Engineer: Which surface of the target does this nanobody cover?

Analyst: A largely helical face of an IrrE N-terminal-like domain-containing protein from Bacillaceae, along with adjoining loops and strands. All structures and binding effects here are computed, and none is measured.

Engineer: The target sequence is: MLPNKVKVVGIEYKVIEKDVVEINGNLNYSGGCFHREAEIQVRKDASKDRKEQIFIHELVHAILNEAGYDNHEEEMVERFGIVLHQVLKDNDLQFINKHKHLSTP

The starting binder is: QVQLVESGGGLVQAGGSLRLSCAASGITVRFAEMAWYRQDPGKQRALVARIDPYGNTEYDDSVKGRFTISRDNAKNTVHLQMNSLKPEDTAVYYCNASRVWEVEGYWGQGTQVTVSS

A model of the two together, with the target as the first chain:
């Protein structure tokens, strides 16, 4: 189940499932990242696992945009997103959220 | 730019085996959802087997235990090993590939499989 929102640095993106995702008149997109609207759209009719893959793909677009990259080649985003998705599924990264200091007296 | 070229079809007696291959160019099978579909005359294409980028597989119930989908990332190819073939397996088999960001997938030209009794 996809989150309703995701924070990318200082921007909160809404995550919306839609029947059709349109980018510049093209309807052949399974998802989209709309930076100006702060919105990530995912095709509603995709399977659960596919929706996760699409979400990570669009999140990579959002991350690249906040990192200062204006153009994102879809093949590069796809490869990065697939690998990132696998890394996130294979690991427990919750230690990033912990504030424990082990070195201070 | 995406091309999928199927091979390995042909005529085989019932109980025999065939190995279908799908050579891909313009798309990297490692990062795509790859599938084999079949088409009977006058019918729509039906899923036979699929494999996702994680290696998870799904099979139609009629072929489970007899067919195996696999991927060779180094050769950028996908295979369908078809064992214990039956006359009802006779069909045109199509390779299909889908990119994460695209709704529509890509199709090969198809390869005929004919199983004689």
């Amino acid at each position: 189940m996809l989150p309703n929102k995701v924070k990318v640095v200082g921007i909160e993106y809404k995550v919306i499932e839609k029947d059709v995702v349109e980018i510049n008149g093209n309807l052949n997109y399974s998802g989209g990242c709309f930076h100006r609207e702060a919105e990530i759209q995912v095709r509603k009719d995709a399977s659960k696992d596919r929706k996760e893959q699409i979400f990570i793909h669009e999140l990579v677009h959002a991350i690249l945009n906040e990192a200062g990259y204006d153009n994102h080649e879809e093949e590069m985003v796809e490869r990065f997103g697939i690998v990132l998705h696998q890394v996130l599924k294979d690991n427990d990264l919750q230690f990033i959220n912990k504030h424990k200091h082990l070195s201070t007296p | 730019q995406v091309q999928l070229v199927e091979s390995g079809g042909g005529l085989v007696q019932a109980g025999g085996s065939l190995r279908l291959s799908c050579a891909a160019s313009g798309i990297t099978v490692r990062f795509a959802e790859m599938a084999w579909y079949r088409q009977d005359p006058g019918k729509q294409r039906a899923l036979v087997a699929r494999i996702d980028p994680y290696g998870n597989t799904e099979y139609d119930d009629s072929v489970k235990g007899r067919f195996t989908i696999s991927r060779d990332n180094a050769k950028n190819t996908v295979h369908l090993q078809m064992n214990s073939l039956k006359p009802e397996d006779t069909a045109v088999y199509y390779c299909n590939a889908s990119r994460v960001w695209e709704v529509e997938g890509y199709w090969g030209q198809g390869t005929q499989v004919t199983v004689s009794s």

Numbering runs sequentially along each chain, not by an antibody scheme. Each step is compared with the reference, the best design so far. If I introduce Pro53→Phe in CDR2, does binding go down?

Analyst: No, it is predicted to hold steady. The binder's Pro53 lies against target Ile82, with a backbone hydrogen bond to Gln86. Phenylalanine keeps Ile82 and reaches target Gln53 but loses that bond, perhaps an even trade. The reference stays.

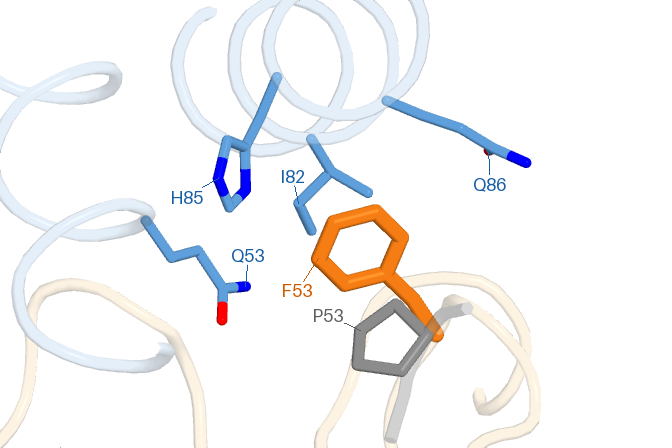
Pro53→Phe near Gln53, Ile82, His85 and Gln86, with the old side chain gray, the new one orange and target residues blue. In every panel, a dashed line is a polar contact in that particular model; a bond that most other predictions lack is treated as absent in the text.

Engineer: Does Phe31→Leu in CDR1, together with Val103→Ser in CDR3, improve or worsen binding?

Analyst: The pair worsens predicted binding greatly and is dropped. Phe31 rests on target Arg79 and Ile82, and Val103 on Asn28, Tyr29, Ser30 and Arg43. The variant has no reliable pose, so its contacts are unknown. Shrinking both side chains may remove too much buried surface.

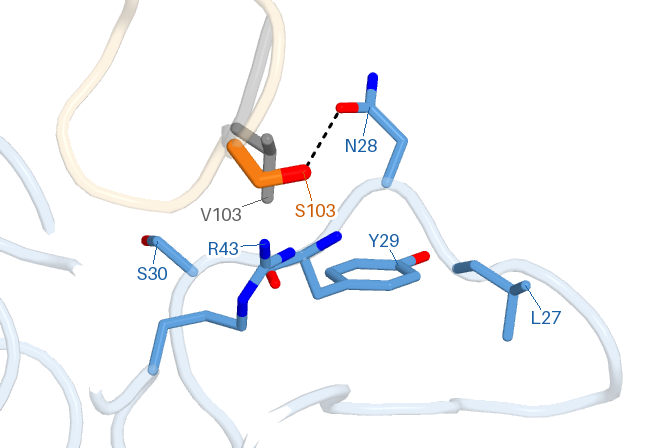
Val103→Ser beside target Asn28, Tyr29, Ser30 and Arg43.

Engineer: Do Tyr54→Leu in CDR2 and Val103→Trp confer improved recognition of the target?

Analyst: Yes, predicted recognition improves, and this becomes the reference. Leu54 gives up tyrosine's hydrogen bond to target His85 but still lies against His85 and Gln86. Trp103 keeps the backbone bonds to target Asn28, and its broad ring extends to Asp45, Ala46 and Arg50. That extra coverage plausibly helps, though this step cannot separate the two mutations.

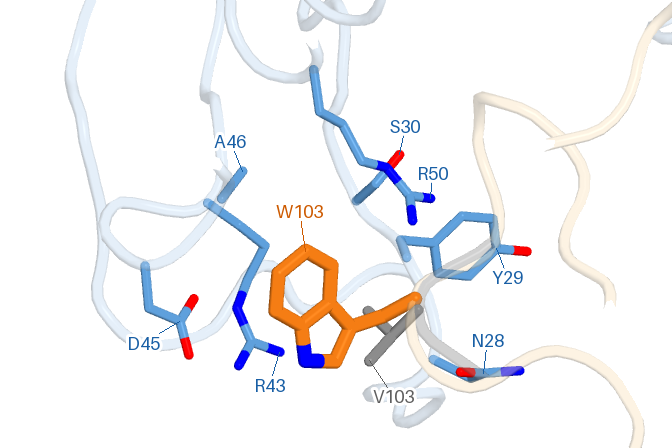
Val103→Trp among target Asn28, Arg43, Asp45, Ala46 and Arg50.

Engineer: Does the Gly105→Pro variant, in CDR3, hold on to the target more tightly?

Analyst: Seemingly yes, in the model, so it is carried forward. Gly105 only grazes target Asn28, and proline makes no lasting contact. The binder's Glu104 settles back against Asn28, while Asn56 loses a bond to target Asp49 and Arg99 leaves Glu78. These contacts hardly explain the gain; proline may stiffen the loop in a useful shape.

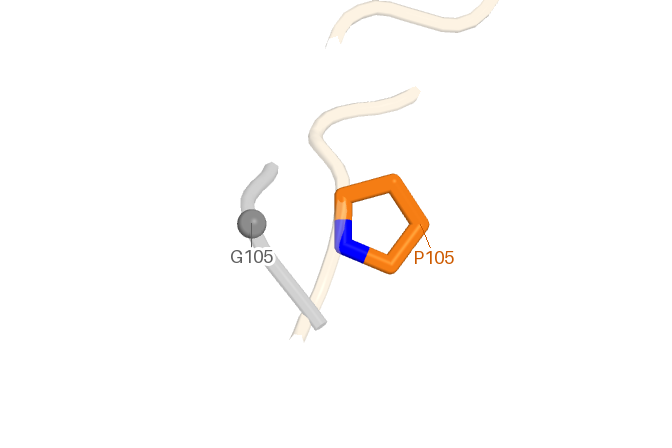
Gly105→Pro, with no target residue close enough to be drawn.

Engineer: If I introduce Ser98→Asn in CDR3, does binding go down?

Analyst: No, the prediction is about level. Serine just brushes target Arg50, and the longer asparagine leans on it, apparently to little effect. Ser98 stays.

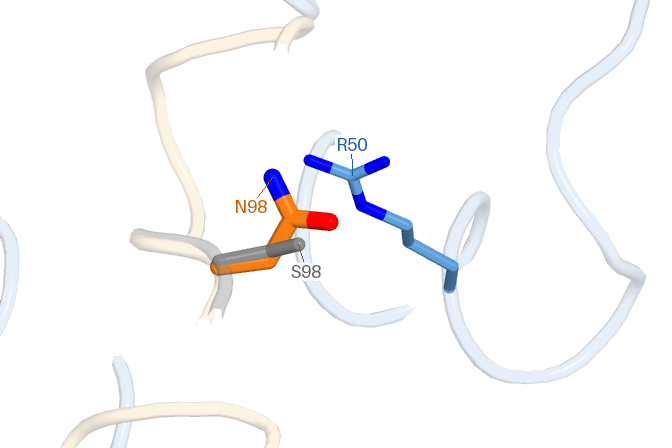
Ser98→Asn next to target Arg50.

Engineer: Can you tell me whether Arg99→Tyr in CDR3 improves or worsens binding?

Analyst: It worsens predicted binding, so Arg99 remains. Tyrosine keeps the backbone bond to target Arg50, hydrogen-bonds to Glu75 and contacts Glu78. However, the binder's Leu54 comes away from target His85 and Lys89. That loss, or removing a positive charge near two glutamates, may outweigh the additions.

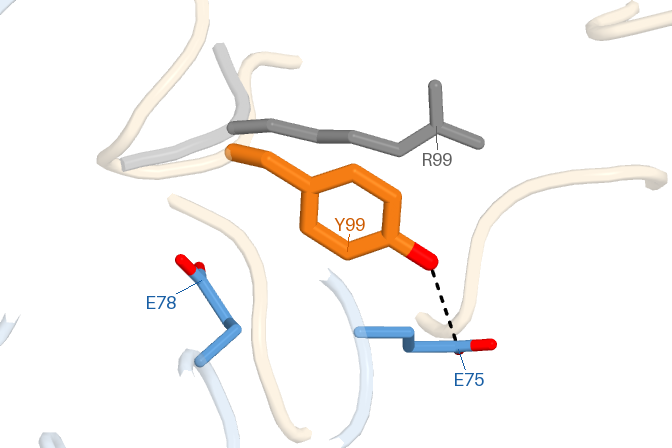
Arg99→Tyr near target Glu75 and Glu78.

Engineer: Does Phe31→Leu with Asp52→Pro in CDR2 improve recognition?

Analyst: No, predicted recognition worsens, and neither is kept. Leu31 stays on target Arg79 but exchanges Ile82 for Glu75. Pro52 removes a like-charge approach to target Asp49, but also aspartate's hydrogen bond to Gln53. The binder's Thr28 loses its bond to Arg79, and Leu54 moves from His85 and Lys89 toward Ile82. Either mutation could be responsible.

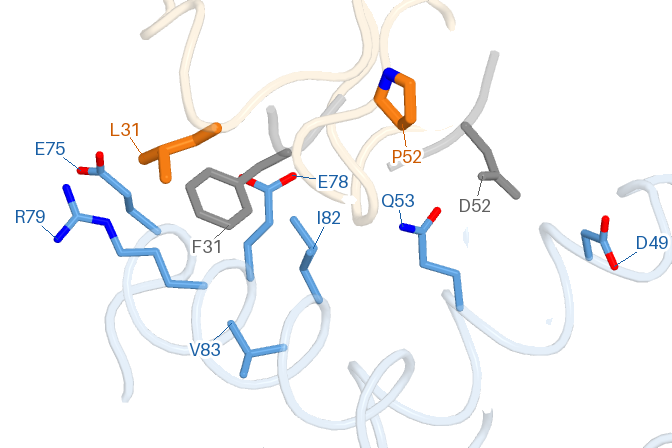
Phe31→Leu and Asp52→Pro with target Asp49, Gln53, Glu75, Arg79 and Ile82.

Engineer: Does the Ser98→Glu variant hold on more tightly?

Analyst: Seemingly not; its predicted grip loosens, and Ser98 stays. Where serine hardly reaches target Arg50, glutamate forms a salt bridge, as does the binder's Glu33. But Trp103 and Glu104 each lose a backbone bond to target Asn28. The new charge pairs may come at the expense of how CDR3 sits on that loop.

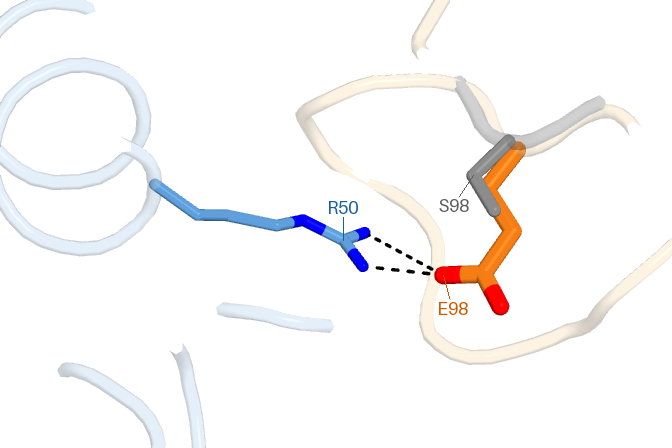
Ser98→Glu next to target Arg50.

Engineer: If I introduce Pro53→Phe into the current reference, does binding go down?

Analyst: No, predicted binding goes up, giving a new reference. Phenylalanine again adds target Gln53 to the Ile82 contact. This time proline has no bond to Gln86 to give up, which may be why a mutation that was neutral beside Tyr54 pays off in this background.

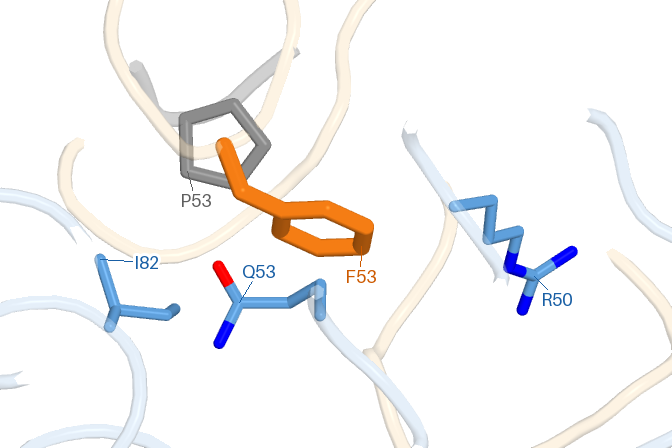
Pro53→Phe with target Arg50, Gln53 and Ile82.

Engineer: Do Trp101→His and Trp103→Asp, both in CDR3, improve or worsen binding?

Analyst: They worsen it sharply in the prediction and are discarded. His101 hydrogen-bonds to target Glu78 but loses tryptophan's contact with Tyr29, His57 and Glu74. Asp103 forms a salt bridge with target Arg43, yet sits near the like-charged Asp45 and no longer covers Ala46 or Arg50. Small polar groups seem unable to replace both large rings at once.

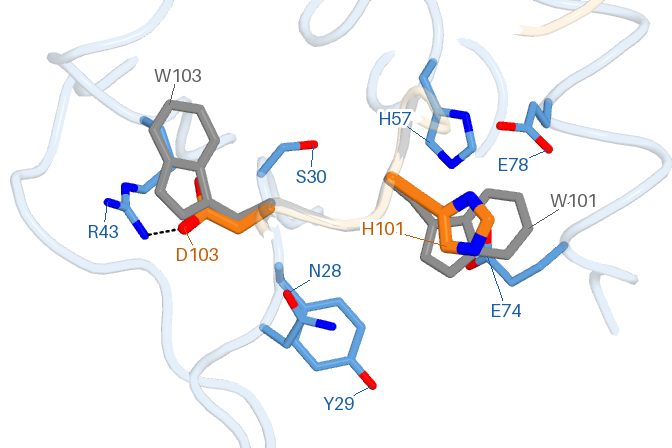
Trp101→His and Trp103→Asp among target Tyr29, Arg43, His57, Glu74 and Glu78.

Engineer: Does Thr28→Ser in CDR1 confer improved recognition?

Analyst: No, predicted recognition is essentially unaffected, and Thr28 stays. Threonine hydrogen-bonds to target Arg79, whereas serine only skims it, suggesting that this bond contributes little.

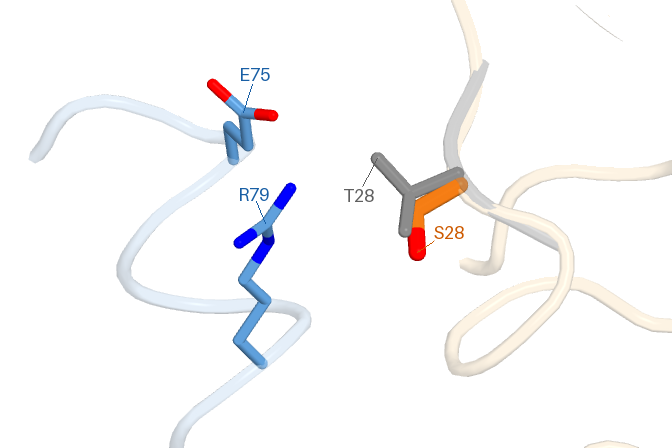
Thr28→Ser near target Glu75 and Arg79.

Engineer: Does the Trp101→Arg variant hold on more tightly?

Analyst: Seemingly not; its modelled grip stays similar, so Trp101 remains. Arginine keeps the backbone bonds to target Ser30 and the contact with Tyr29, His57 and Glu74. It leaves Glu78, reaches His61 and forms salt bridges with Glu58 and Glu74. A long, positive side chain appears to suit this acidic site about as well as the ring.

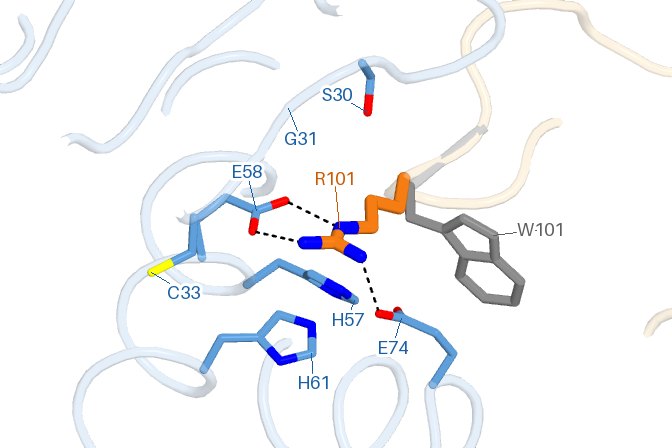
Trp101→Arg with target Ser30, His57, Glu58, His61 and Glu74.

Engineer: If I introduce Phe31→Gln, does binding go down?

Analyst: Yes, it is predicted to drop, so Phe31 stays. Glutamine hydrogen-bonds to target Arg79 but loses Ile82. The binder's Thr28 lets go of Arg79, and Phe53 shifts from target Gln53 toward Arg79 and Val83. An aromatic face probably spans the arginine and the nonpolar Ile82 better than an amide can.

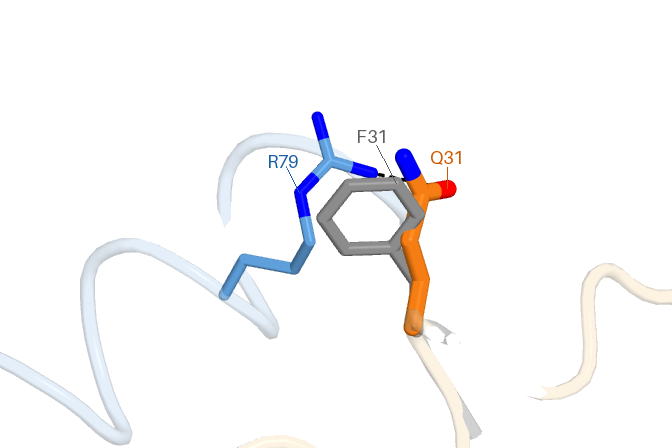
Phe31→Gln beside target Arg79, with the old binder laid onto the new pose.

Engineer: Does Thr28→Gln, with Glu102→Ser in CDR3, improve or worsen binding?

Analyst: Predicted binding is far worse, and both are dropped. Gln28 loses the bond to target Arg79, only brushing it and Glu75. Ser102 keeps the backbone bond to target Arg50 and adds a bond to Asn28. The binder's Arg99 gains a salt bridge with target Glu78, while Val100 loses both its backbone bond and its close fit there. Disturbing Val100, central to the interface, may be the cost, but neither mutation can be singled out.

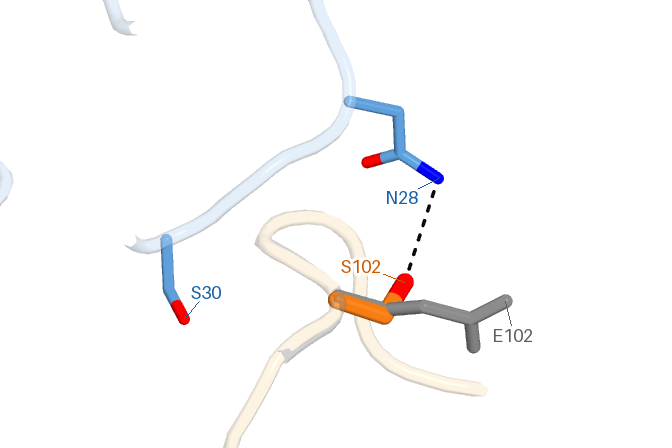
Glu102→Ser near target Asn28 and Ser30.

Engineer: Does Thr28→Ile improve recognition?

Analyst: No, it is computed to be about the same, and the reference is unchanged. Isoleucine cannot make threonine's hydrogen bond and makes only glancing contact with target Arg79. As with serine, the bond looks dispensable.

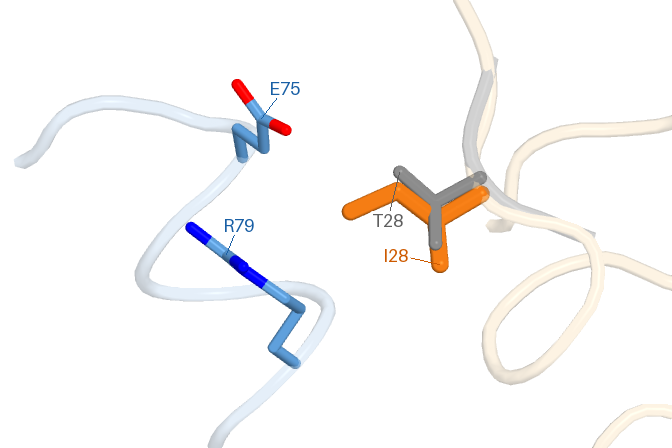
Thr28→Ile near target Glu75 and Arg79.

Engineer: Does the Leu54→Tyr variant hold on more tightly?

Analyst: Seemingly not; its predicted grip loosens greatly, so Leu54 stays. Restoring tyrosine recovers the hydrogen bond to target His85 and keeps Gln86, but loses leucine's contact with Lys89. That alone seems too little to explain the fall; a second ring may fit poorly beside Phe53.

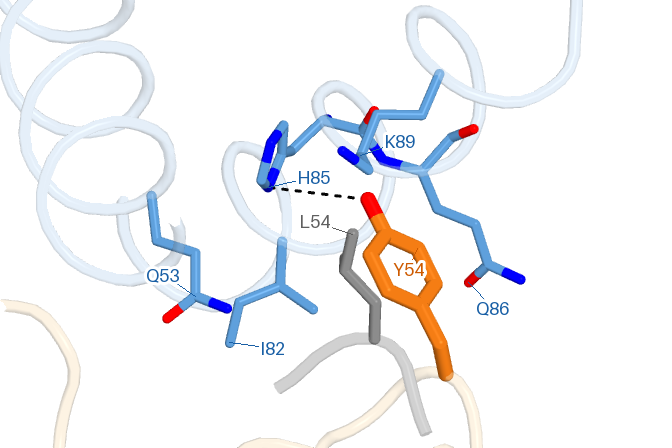
Leu54→Tyr with target Ile82, His85, Gln86 and Lys89.

Engineer: If I introduce Phe53→Tyr, does binding go down?

Analyst: Yes, it drops in the prediction, and Phe53 stays. The ring still meets target Gln53 and Ile82, and the hydroxyl adds a bond to His85. The contacts show no loss, though partly burying a hydroxyl may cost more than its bond returns.

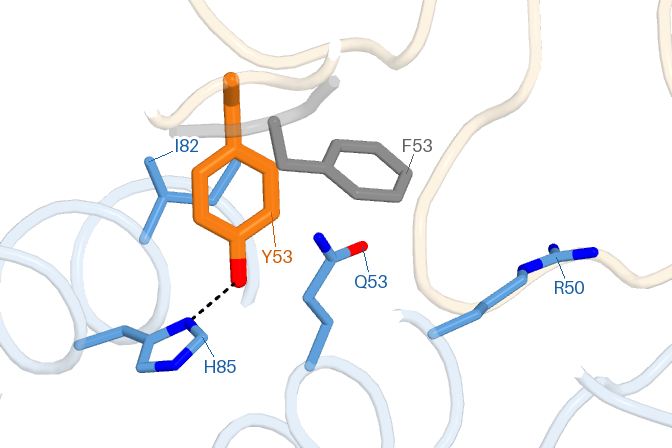
Phe53→Tyr with target Arg50, Gln53, Ile82 and His85.

Engineer: Which design is best overall?

Analyst: The one carrying Pro53→Phe, Tyr54→Leu, Val103→Trp and Gly105→Pro. It has a confidently modelled interface and is predicted to bind far better than the start.

Its sequence is: QVQLVESGGGLVQAGGSLRLSCAASGITVRFAEMAWYRQDPGKQRALVARIDFLGNTEYDDSVKGRFTISRDNAKNTVHLQMNSLKPEDTAVYYCNASRVWEWEPYWGQGTQVTVSS

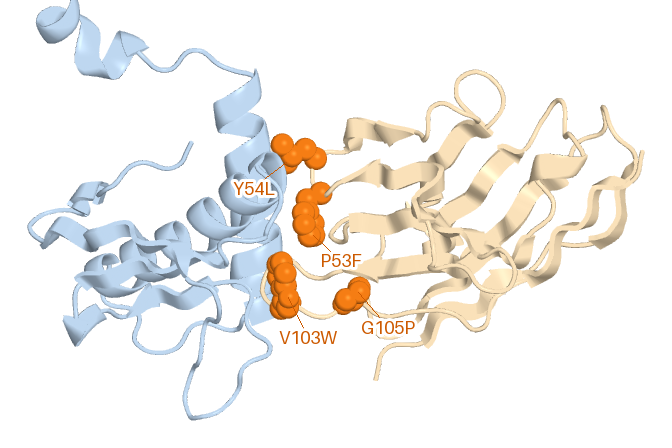
The whole final complex, with the target pale blue, the binder pale orange and side chains that differ from the start as orange spheres.

Engineer: What does this target want from a binder?

Analyst: The predictions favor a CDR3 whose backbone bonds to target Asn28, Ser30, Arg50 and Glu78. Within it, Val100, never itself varied, nestles among target Gln53, Ile54, His57, Glu78 and Ile82. Binder position 101 takes a large side chain, tryptophan or arginine, and arginine beats tyrosine at 99. The best design has tryptophan at 103, though it arrived with another mutation, and proline at 105, probably for loop shape.

Along the target helix from Arg79 to Lys89, the predictions favor nonpolar side chains: phenylalanine at binder position 31, and phenylalanine at 53 when leucine is at 54. Position 28 tolerates serine or isoleucine. They disfavor glutamate at 98, glutamine at 31, tyrosine at 53 or 54, and shrinking both tryptophans together. Above all, avoid giving up close fit for an extra hydrogen bond or salt bridge, a trade that repeatedly lowers predicted binding here.